Student: The target is an SRPBCC family protein from Ferrovibrio sp., possibly just one domain of it: MKSTDAGGDESAFVITRVVDAPRELVWRMYTQADHLKNWFGPKGFPMTHCSMDLRVGGMFHYCLQMPGGGSEMWGRWIFRAIEPPRRLVTVTSFSDAEGGVTRHPLAPGWPLHMLGETLFDDEADGKTRITVTTTALDASEAEIATFKGGFASMTQGWSGTFQQFSDYLATLK

The starting binder is a nanobody, numbered sequentially along its chain: QVQLVESGGALVQPGGSLRLSCAASGFTLRYNDMRWYRQAPGKEREWVAGMAVMIGIRSYEDSVKGRFTISRDDARNTVYLQMNSLKPEDTAVYYCNVDYRADYWGQGTQVTVSS

Co-folded model of the target and the binder:
């Protein structure tokens, strides 16, 4: 992370990747459940539930599961802004199976809500630059510290997720 | 058959260090959340540390934060608890735990911190 960029907000997580597809396809991959189920999530954890209500105030609700019938992890996005094909803003959290907000039992200091912004910018040769920015939302000082302590893990997780994105994209061409 | 076997418990002086091990069999550690608990004489079992594998987070009970570190070795299917700056209050039987279709516990390993 570059210091002092974005007005010096050191508590924001930022990751950027260039992908080999035009913005319109990348937008659909981020906003359609039939696409998201094929790439979104940490490597090795299949998505076993996926539903999408793509509107401001609507919800993307998903479940990732350990192979072999292991533990489930539910998550959700609530859309705050949908500006196709360039910008998506979500409030994200852990979830129960009914779509309610929960905390992960092994992450007691993690912020209850995170604010995510995903930007899709045109890049040379018909490619798209994706920028994901995540901050803790309405979080205590302790929760912000915990969130910042997680940046290395988030980088690793998103890198694996973007590899799955690229692998899935290759199947569409 | 799921099994968890803890080892590494010992008698140490205050300020000392220990590394506990929990060898897992019957499931793959890499894909499952692992937890350490402890139980002091006359007290209820309390959570000490956890590893949330899907989100890559390690978490700790407040009294051990900064002193204890949970880690894993996927090749050995083993989770560790590195305990530094040990205090008499850390005296307990330490257990590892996984919830893989059912709640599994190891036999425990005794840590005694005595001045």
């Amino acid at each position: 992370m570059k210091s002092t960029d974005a007005g010096g907000d050191e508590s924001a997580f930022v990751i950027t990747r260039v992908v080999d597809a035009p913005r319109e396809l990348v937008w659909r991959m981020y906003t359609q459940a039939d696409h998201l189920k094929n790439w979104f999530g940490p490597k090795g954890f299949p998505m076993t539930h996926c539903s999408m209500d793509l509107r401001v105030g609507g919800m993307f609700h998903y479940c990732l599961q350990m192979p072999g019938g292991g533990s489930e992890m539910w998550g959700r996005w609530i859309f705050r802004a949908i500006e196709p094909p360039r910008r998506l803003v979500t409030v994200t959290s852990f979830s129960d199976a009914e779509g309610g907000v929960t905390r992960h039992p092994l992450a007691p200091g993690w912020p209850l809500h995170m604010l995510g912004e995903t930007l899709f910018d045109d890049e040379a040769d018909g490619k798209t630059r994706i920028t994901v920015t995540t901050t803790a939302l309405d979080a205590s000082e302790a929760e912000i510290a915990t969130f910042k302590g997680g940046f290395a893990s988030m980088t690793q997780g998103w890198s694996g997720t973007f590899q799955q994105f690229s692998d899935y994209l290759a199947t569409l061409k | 058959q799921v099994q968890l076997v803890e080892s590494g418990g010992a008698l140490v002086q205050p300020g000392g260090s220990l590394r506990l091990s929990c060898a897992a069999s019957g499931f793959t550690l890499r894909y499952n959340d692992m937890r350490w608990y402890r139980q002091a004489p006359g007290k209820e079992r309390e959570w000490v540390a956890g590893m949330a594998v899907m989100i890559g987070i390690r978490s700790y009970e407040d009294s051990v934060k900064g002193r204890f570190t949970i880690s894993r070795d996927d090749a050995r299917n083993t989770v560790y608890l590195q305990m530094n700056s040990l205090k008499p209050e850390d005296t307990a039987v330490y257990y590892c735990n996984v919830d893989y279709r059912a709640d599994y516990w190891g036999q425990g390993t005794q840590v005694t911190v005595s001045s």

How does it sit?

Tutor: CDR2 makes most of the contacts, with Val53, Met54, Ile55 and Ile57 against largely hydrophobic target residues, including Phe45, Met66, Met73, Phe94 and Trp110. The binder's Asp33, Arg35 and Ala52 gather around target Leu106, while Arg101 in CDR3 hydrogen-bonds to the backbone of target Gly68. All structures here are computed, and each outcome comes from comparing predicted interfaces, not from measurement.

Student: What does Gly56 to Thr do in CDR2?

Tutor: The variant ranks about the same, so Gly stays. Thr keeps the backbone hydrogen bond to target Ser153 and adds packing and another bond there, to no evident benefit.

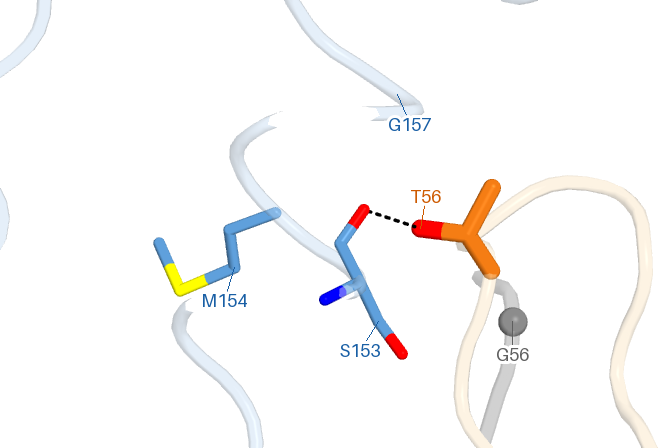
Gly56 to Thr near target Ser153, Met154 and Gly157, with the old side chain gray, the new orange and target residues blue. Only one of the repeated predictions is pictured each time, with dashes for its possible hydrogen bonds; the text counts only contacts that most of the models share.

Student: And Arg35 to Ile, in CDR1?

Tutor: It is predicted to bind worse. Arg lies against target Leu106, whereas the variant has no reliable placement. A shorter, branched side chain may not reach as well.

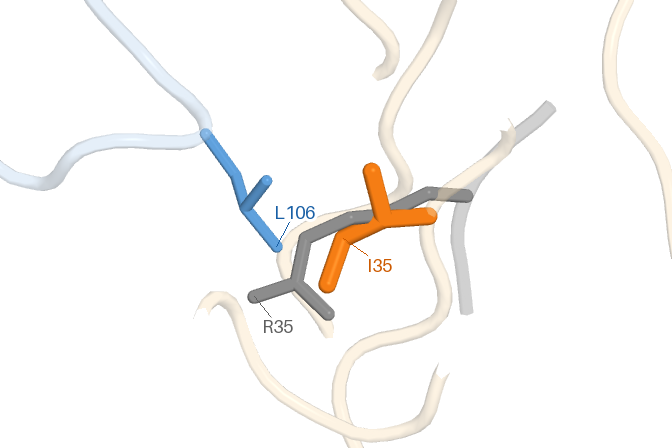
Arg35 to Ile beside target Leu106.

Student: What about Arg35 to Lys with Ile57 to Thr?

Tutor: That ranks far lower, and its position is uncertain. Lys keeps the charge, while Thr puts a polar group where Ile meets target Ala107 and Trp110. Either mutation could be responsible.

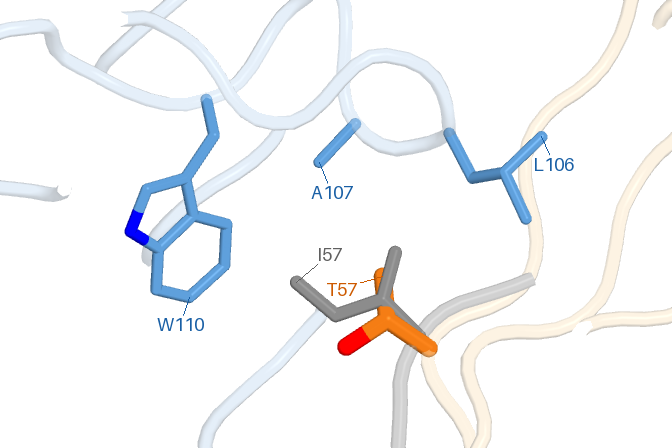
Ile57 to Thr, overlaid on the earlier pose, near target Leu106, Ala107 and Trp110.

Student: Ser59 to Phe, in CDR2?

Tutor: The modelled interaction gets much weaker, with no dependable docking. Ser hydrogen-bonds to the backbone of target Leu106; Phe lacks the hydroxyl and may crowd that loop.

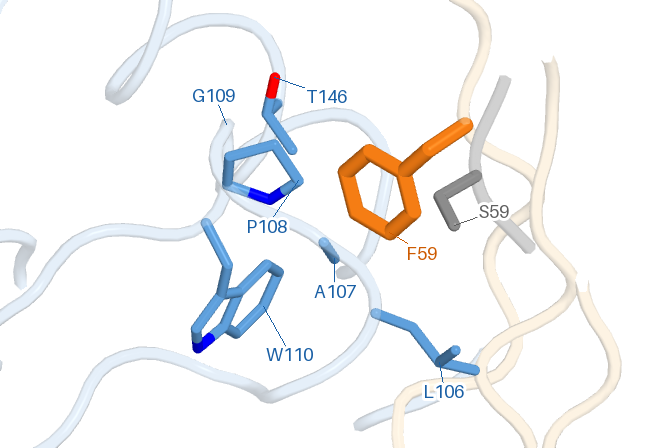
Ser59 to Phe beside the target loop from Leu106 to Trp110.

Student: How does Gly56 to Arg fare?

Tutor: It underperforms in silico and finds no convincing placement. Since Thr is tolerated, a long, charged side chain may simply suit the helix at target Ser153 poorly.

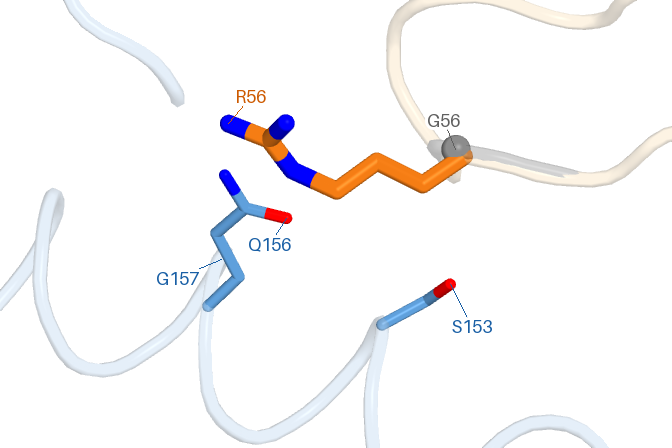
Gly56 to Arg near target Ser153, Gln156 and Gly157.

Student: And Gly56 to His?

Tutor: It is predicted to bind far better and becomes the running best. His retains the backbone bond to target Ser153 and rests against both Ser153 and Gln156. Its compact, polar ring plausibly complements this helix face. The binder's framework Trp47 also gains contact with target Leu106.

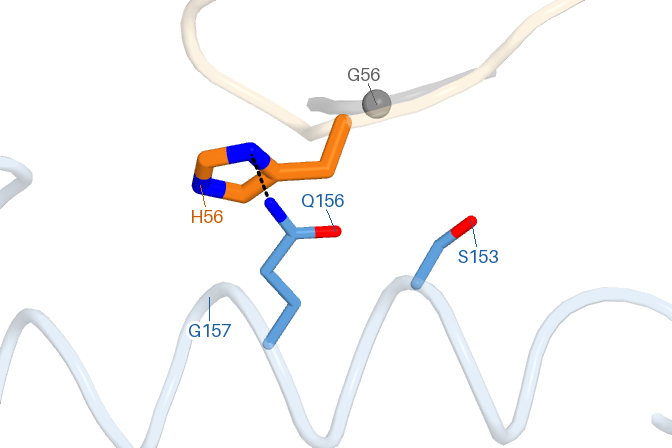
Gly56 to His near target Ser153, Gln156 and Gly157.

Student: What of Arg30 to Lys with Asn32 to Val, in CDR1?

Tutor: The pair ranks higher, and both carry forward into the running best. Lys, like Arg, only grazes target Phe45. Val takes over Asn's contact with target Met66, perhaps suiting that nonpolar neighbor better. The binder's Tyr100 also gains a hydrogen bond to the backbone of target Pro67 and contact with Gly70. Neither mutation can be credited alone.

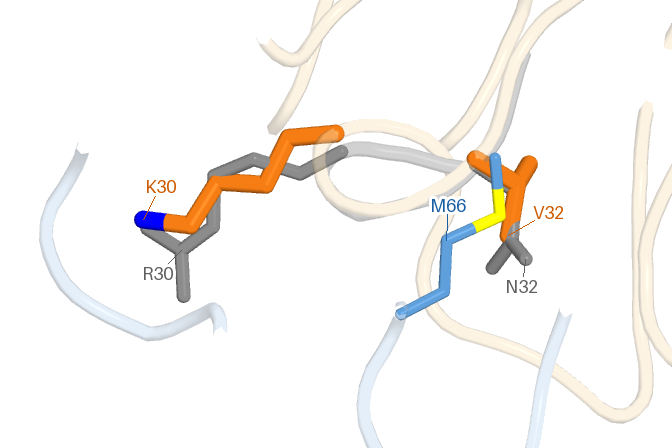
Asn32 to Val and Arg30 to Lys, with target Met66.

Student: Ala52 to Ser, in CDR2?

Tutor: It is far inferior by the score. Ala nestles against target Leu106, but Ser hardly reaches it, and contacts with target Met66, Gln65 and Gln156 disappear elsewhere. A hydroxyl seems ill-suited to this nonpolar spot.

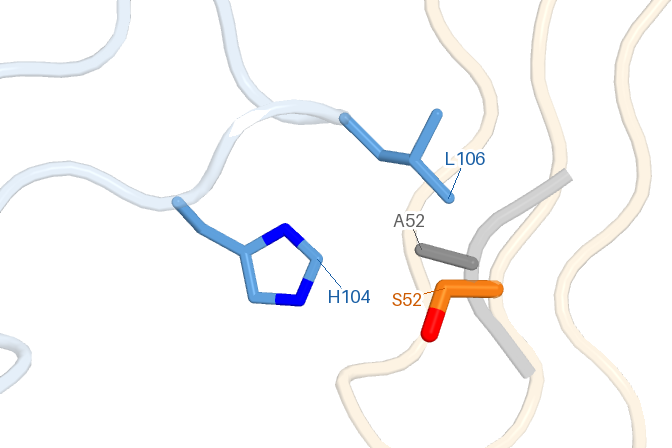
Ala52 to Ser near target His104 and Leu106.

Student: Tyr31 to Ala in CDR1, with Asp99 to His in CDR3?

Tutor: The modelled interaction gets weaker. Tyr's ring covers target Phe45 and Pro67, whereas Ala only brushes Phe45 and Met66. His loses Asp's backbone hydrogen bond to target Ser71, and binder Tyr100 leaves target Gly70. Any of these losses might matter.

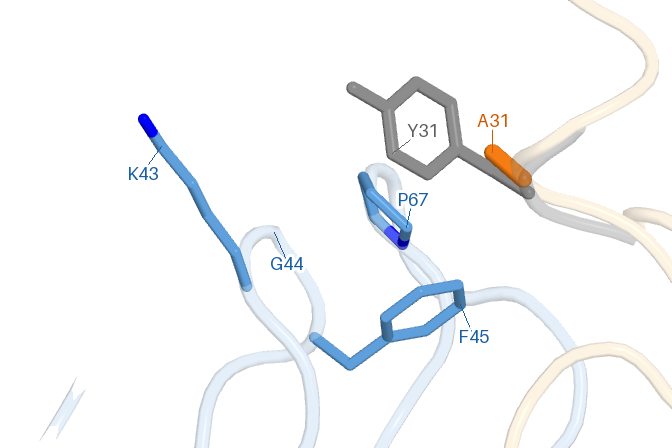
Tyr31 to Ala near target Lys43, Gly44, Phe45 and Pro67.

Student: His56 to Leu with Arg101 to Tyr?

Tutor: Together they rank far lower. Leu keeps the backbone bond to target Ser153 and still touches Gln156, but lacks the hydrogen bond His makes to Gln156 in the running best. Tyr gives up Arg's bond to target Gly68, and binder Tyr100 loses its bond to target Pro67. Polar contacts go at both sites, so the blame cannot be divided.

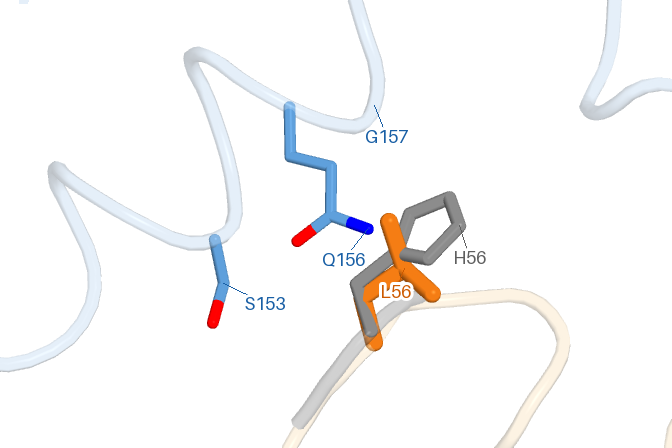
His56 to Leu near target Ser153, Gln156 and Gly157.

Student: Arg35 to Glu with Ile55 to Leu?

Tutor: This variant is predicted to bind worse. Glu still meets target Leu106, and Leu keeps Ile's partners, target Met73, Phe94 and His104. CDR1 rearranges, though: Tyr31 trades target Pro67 for Gly44, Met66 and Ser71, while Val32 and Asp33 leave Met66. Either the charge reversal or the altered branching could be behind that.

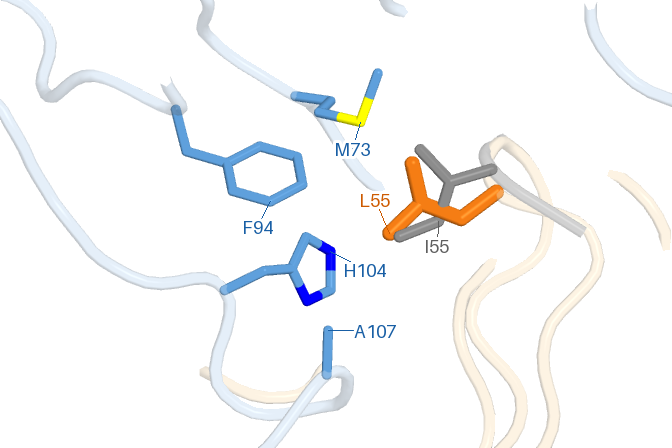
Ile55 to Leu near target Met73, Phe94, His104 and Ala107.

Student: Asp33 to Gly with Ser59 to Val?

Tutor: It underperforms badly in silico, without a trustworthy pose. Gly removes a side chain touching target Met66 and Leu106, and Val cannot supply Ser's hydrogen bond to Leu106. Both mutations disturb that residue's surroundings, so either may contribute.

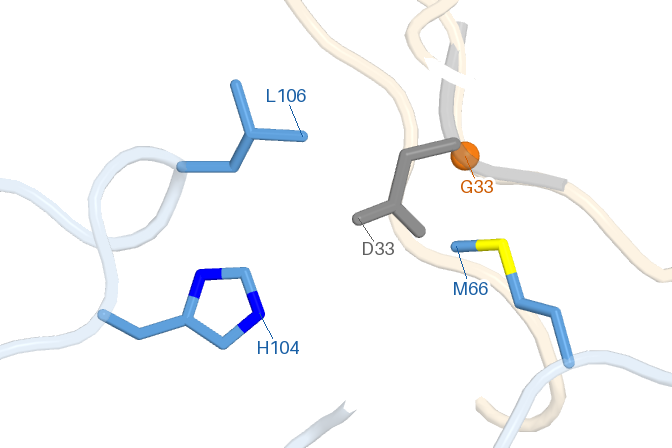
Asp33 to Gly, overlaid on the earlier pose, near target Met66, His104 and Leu106.

Student: Thr28 to Ile, in CDR1?

Tutor: The ranking is essentially unchanged, and Thr stays. Neither residue holds a consistent target contact, so the added hydrophobic surface presumably goes unused.

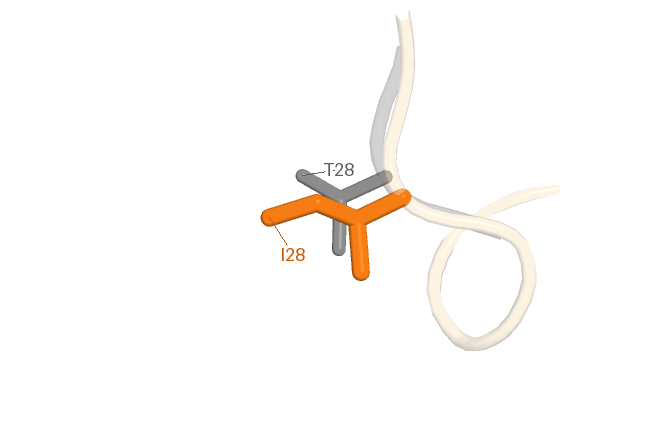
Thr28 to Ile, with no target residue close enough to draw.

Student: Tyr31 to Trp with Arg35 to Glu?

Tutor: That is far inferior by the score. Trp keeps target Phase45's neighborhood, touching Phe45 but losing Pro67, and Glu remains against Leu106. Binder Val32 leaves target Met66, and binder Tyr100 loses its hydrogen bond. The larger ring may fit poorly, but Glu35 appears in both this and an earlier lower-ranked pair, so Trp is not isolated.

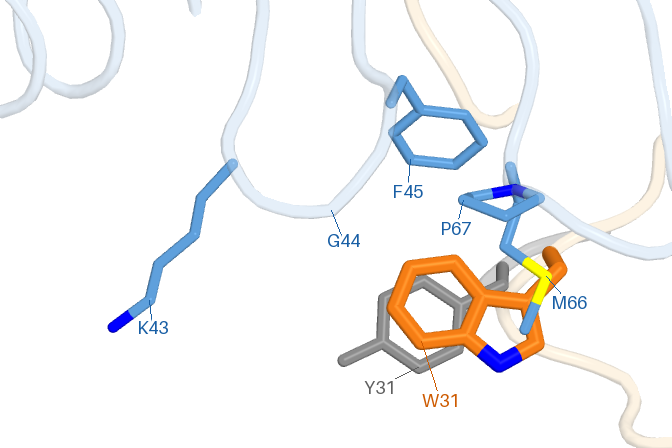
Tyr31 to Trp near target Phe45, Met66 and Pro67.

Student: Asp33 to Glu on its own?

Tutor: The modelled interaction gets far weaker, and the docking becomes uncertain. The charge is unchanged, suggesting that the space by target Met66 and Leu106 cannot take an extra methylene.

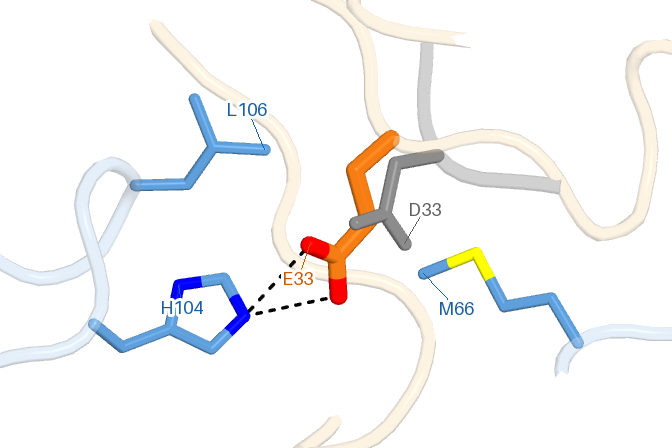
Asp33 to Glu near target Met66, His104 and Leu106.

Student: Val53 to Gly, in CDR2?

Tutor: It ranks much lower. Val's contact with target Phe45 vanishes, and binder Asp33 and Ala52 shift toward target His104, giving up Met66 and Leu106 respectively. Val probably both fills space and steadies the loop.

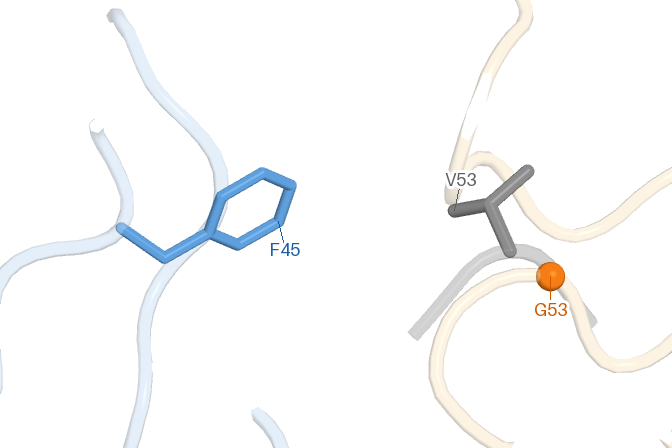
Val53 to Gly beside target Phe45.

Student: Ile55 to Val?

Tutor: It is predicted to bind far worse. One carbon shorter, Val reaches target Met73 and Phe94 but not His104. CDR3 also loses its hydrogen bonds to target Ser71 and Pro67, so underfilling this site may shift the whole binder.

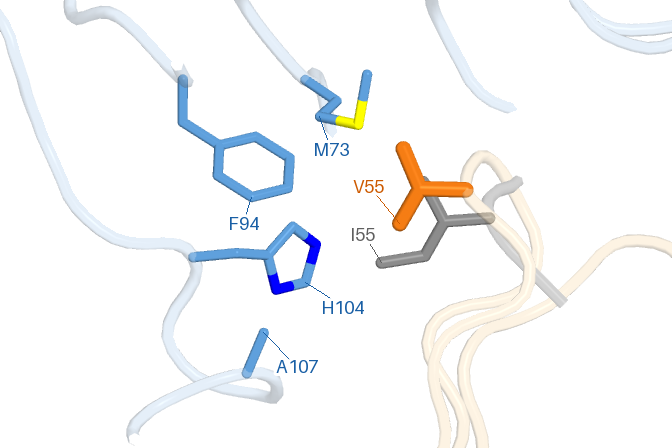
Ile55 to Val near target Met73, Phe94, His104 and Ala107.

Student: And Ile55 to Arg?

Tutor: That also ranks far lower, with no settled placement. A long, charged side chain likely fits poorly where Ile lies against target Met73, Phe94 and His104.

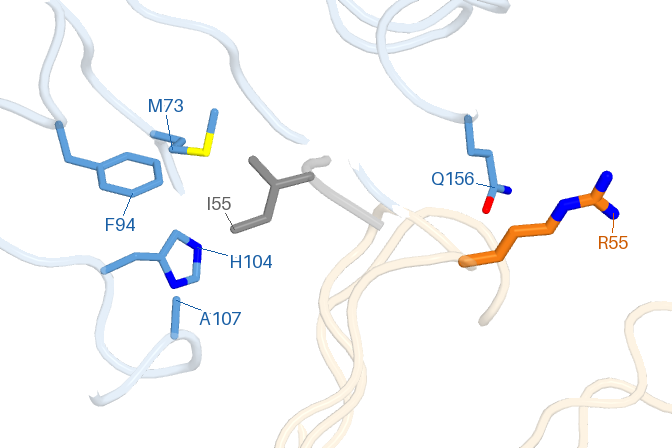
Ile55 to Arg, overlaid on the earlier pose, near target Met73, Phe94, His104 and Gln156.

Student: Which design is best overall?

Tutor: The one combining Gly56 to His, Arg30 to Lys and Asn32 to Val. It ranks far above the start, although its predicted interface is only moderately confident.

Its sequence is: QVQLVESGGALVQPGGSLRLSCAASGFTLKYVDMRWYRQAPGKEREWVAGMAVMIHIRSYEDSVKGRFTISRDDARNTVYLQMNSLKPEDTAVYYCNVDYRADYWGQGTQVTVSS

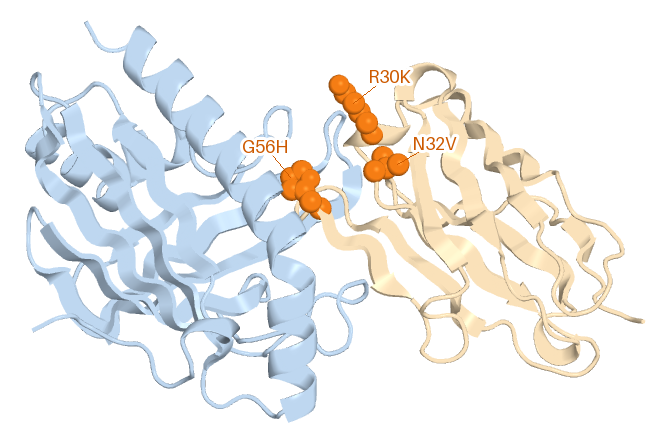
The final complex, target pale blue and binder pale orange, with side chains that differ from the start as orange spheres.

Student: What does this target want from a binder?

Tutor: The predictions favor a closely fitted nonpolar CDR2: Ala52 against target Leu106, Val53 against Phe45, and Ile55 against Met73, Phe94 and His104. Binder Met54 and Ile57 extend that surface, though neither is varied alone. Around it, they favor a compact polar ring at binder position 56 for the target helix, Ser59 for the target Leu106 backbone, and short Asp33 and long Arg35 beside that leucine.

Support is less direct for binder Tyr31 over target Phe45 and Pro67, Val32 against Met66, and the CDR3 hydrogen bonds from Asp99, Tyr100 and Arg101. On these predictions, avoid polar groups at binder positions 52 and 55, shrinking 53 or 55, lengthening 33, Phe at 59 and Arg at 56. Even swaps that look conservative can be costly here.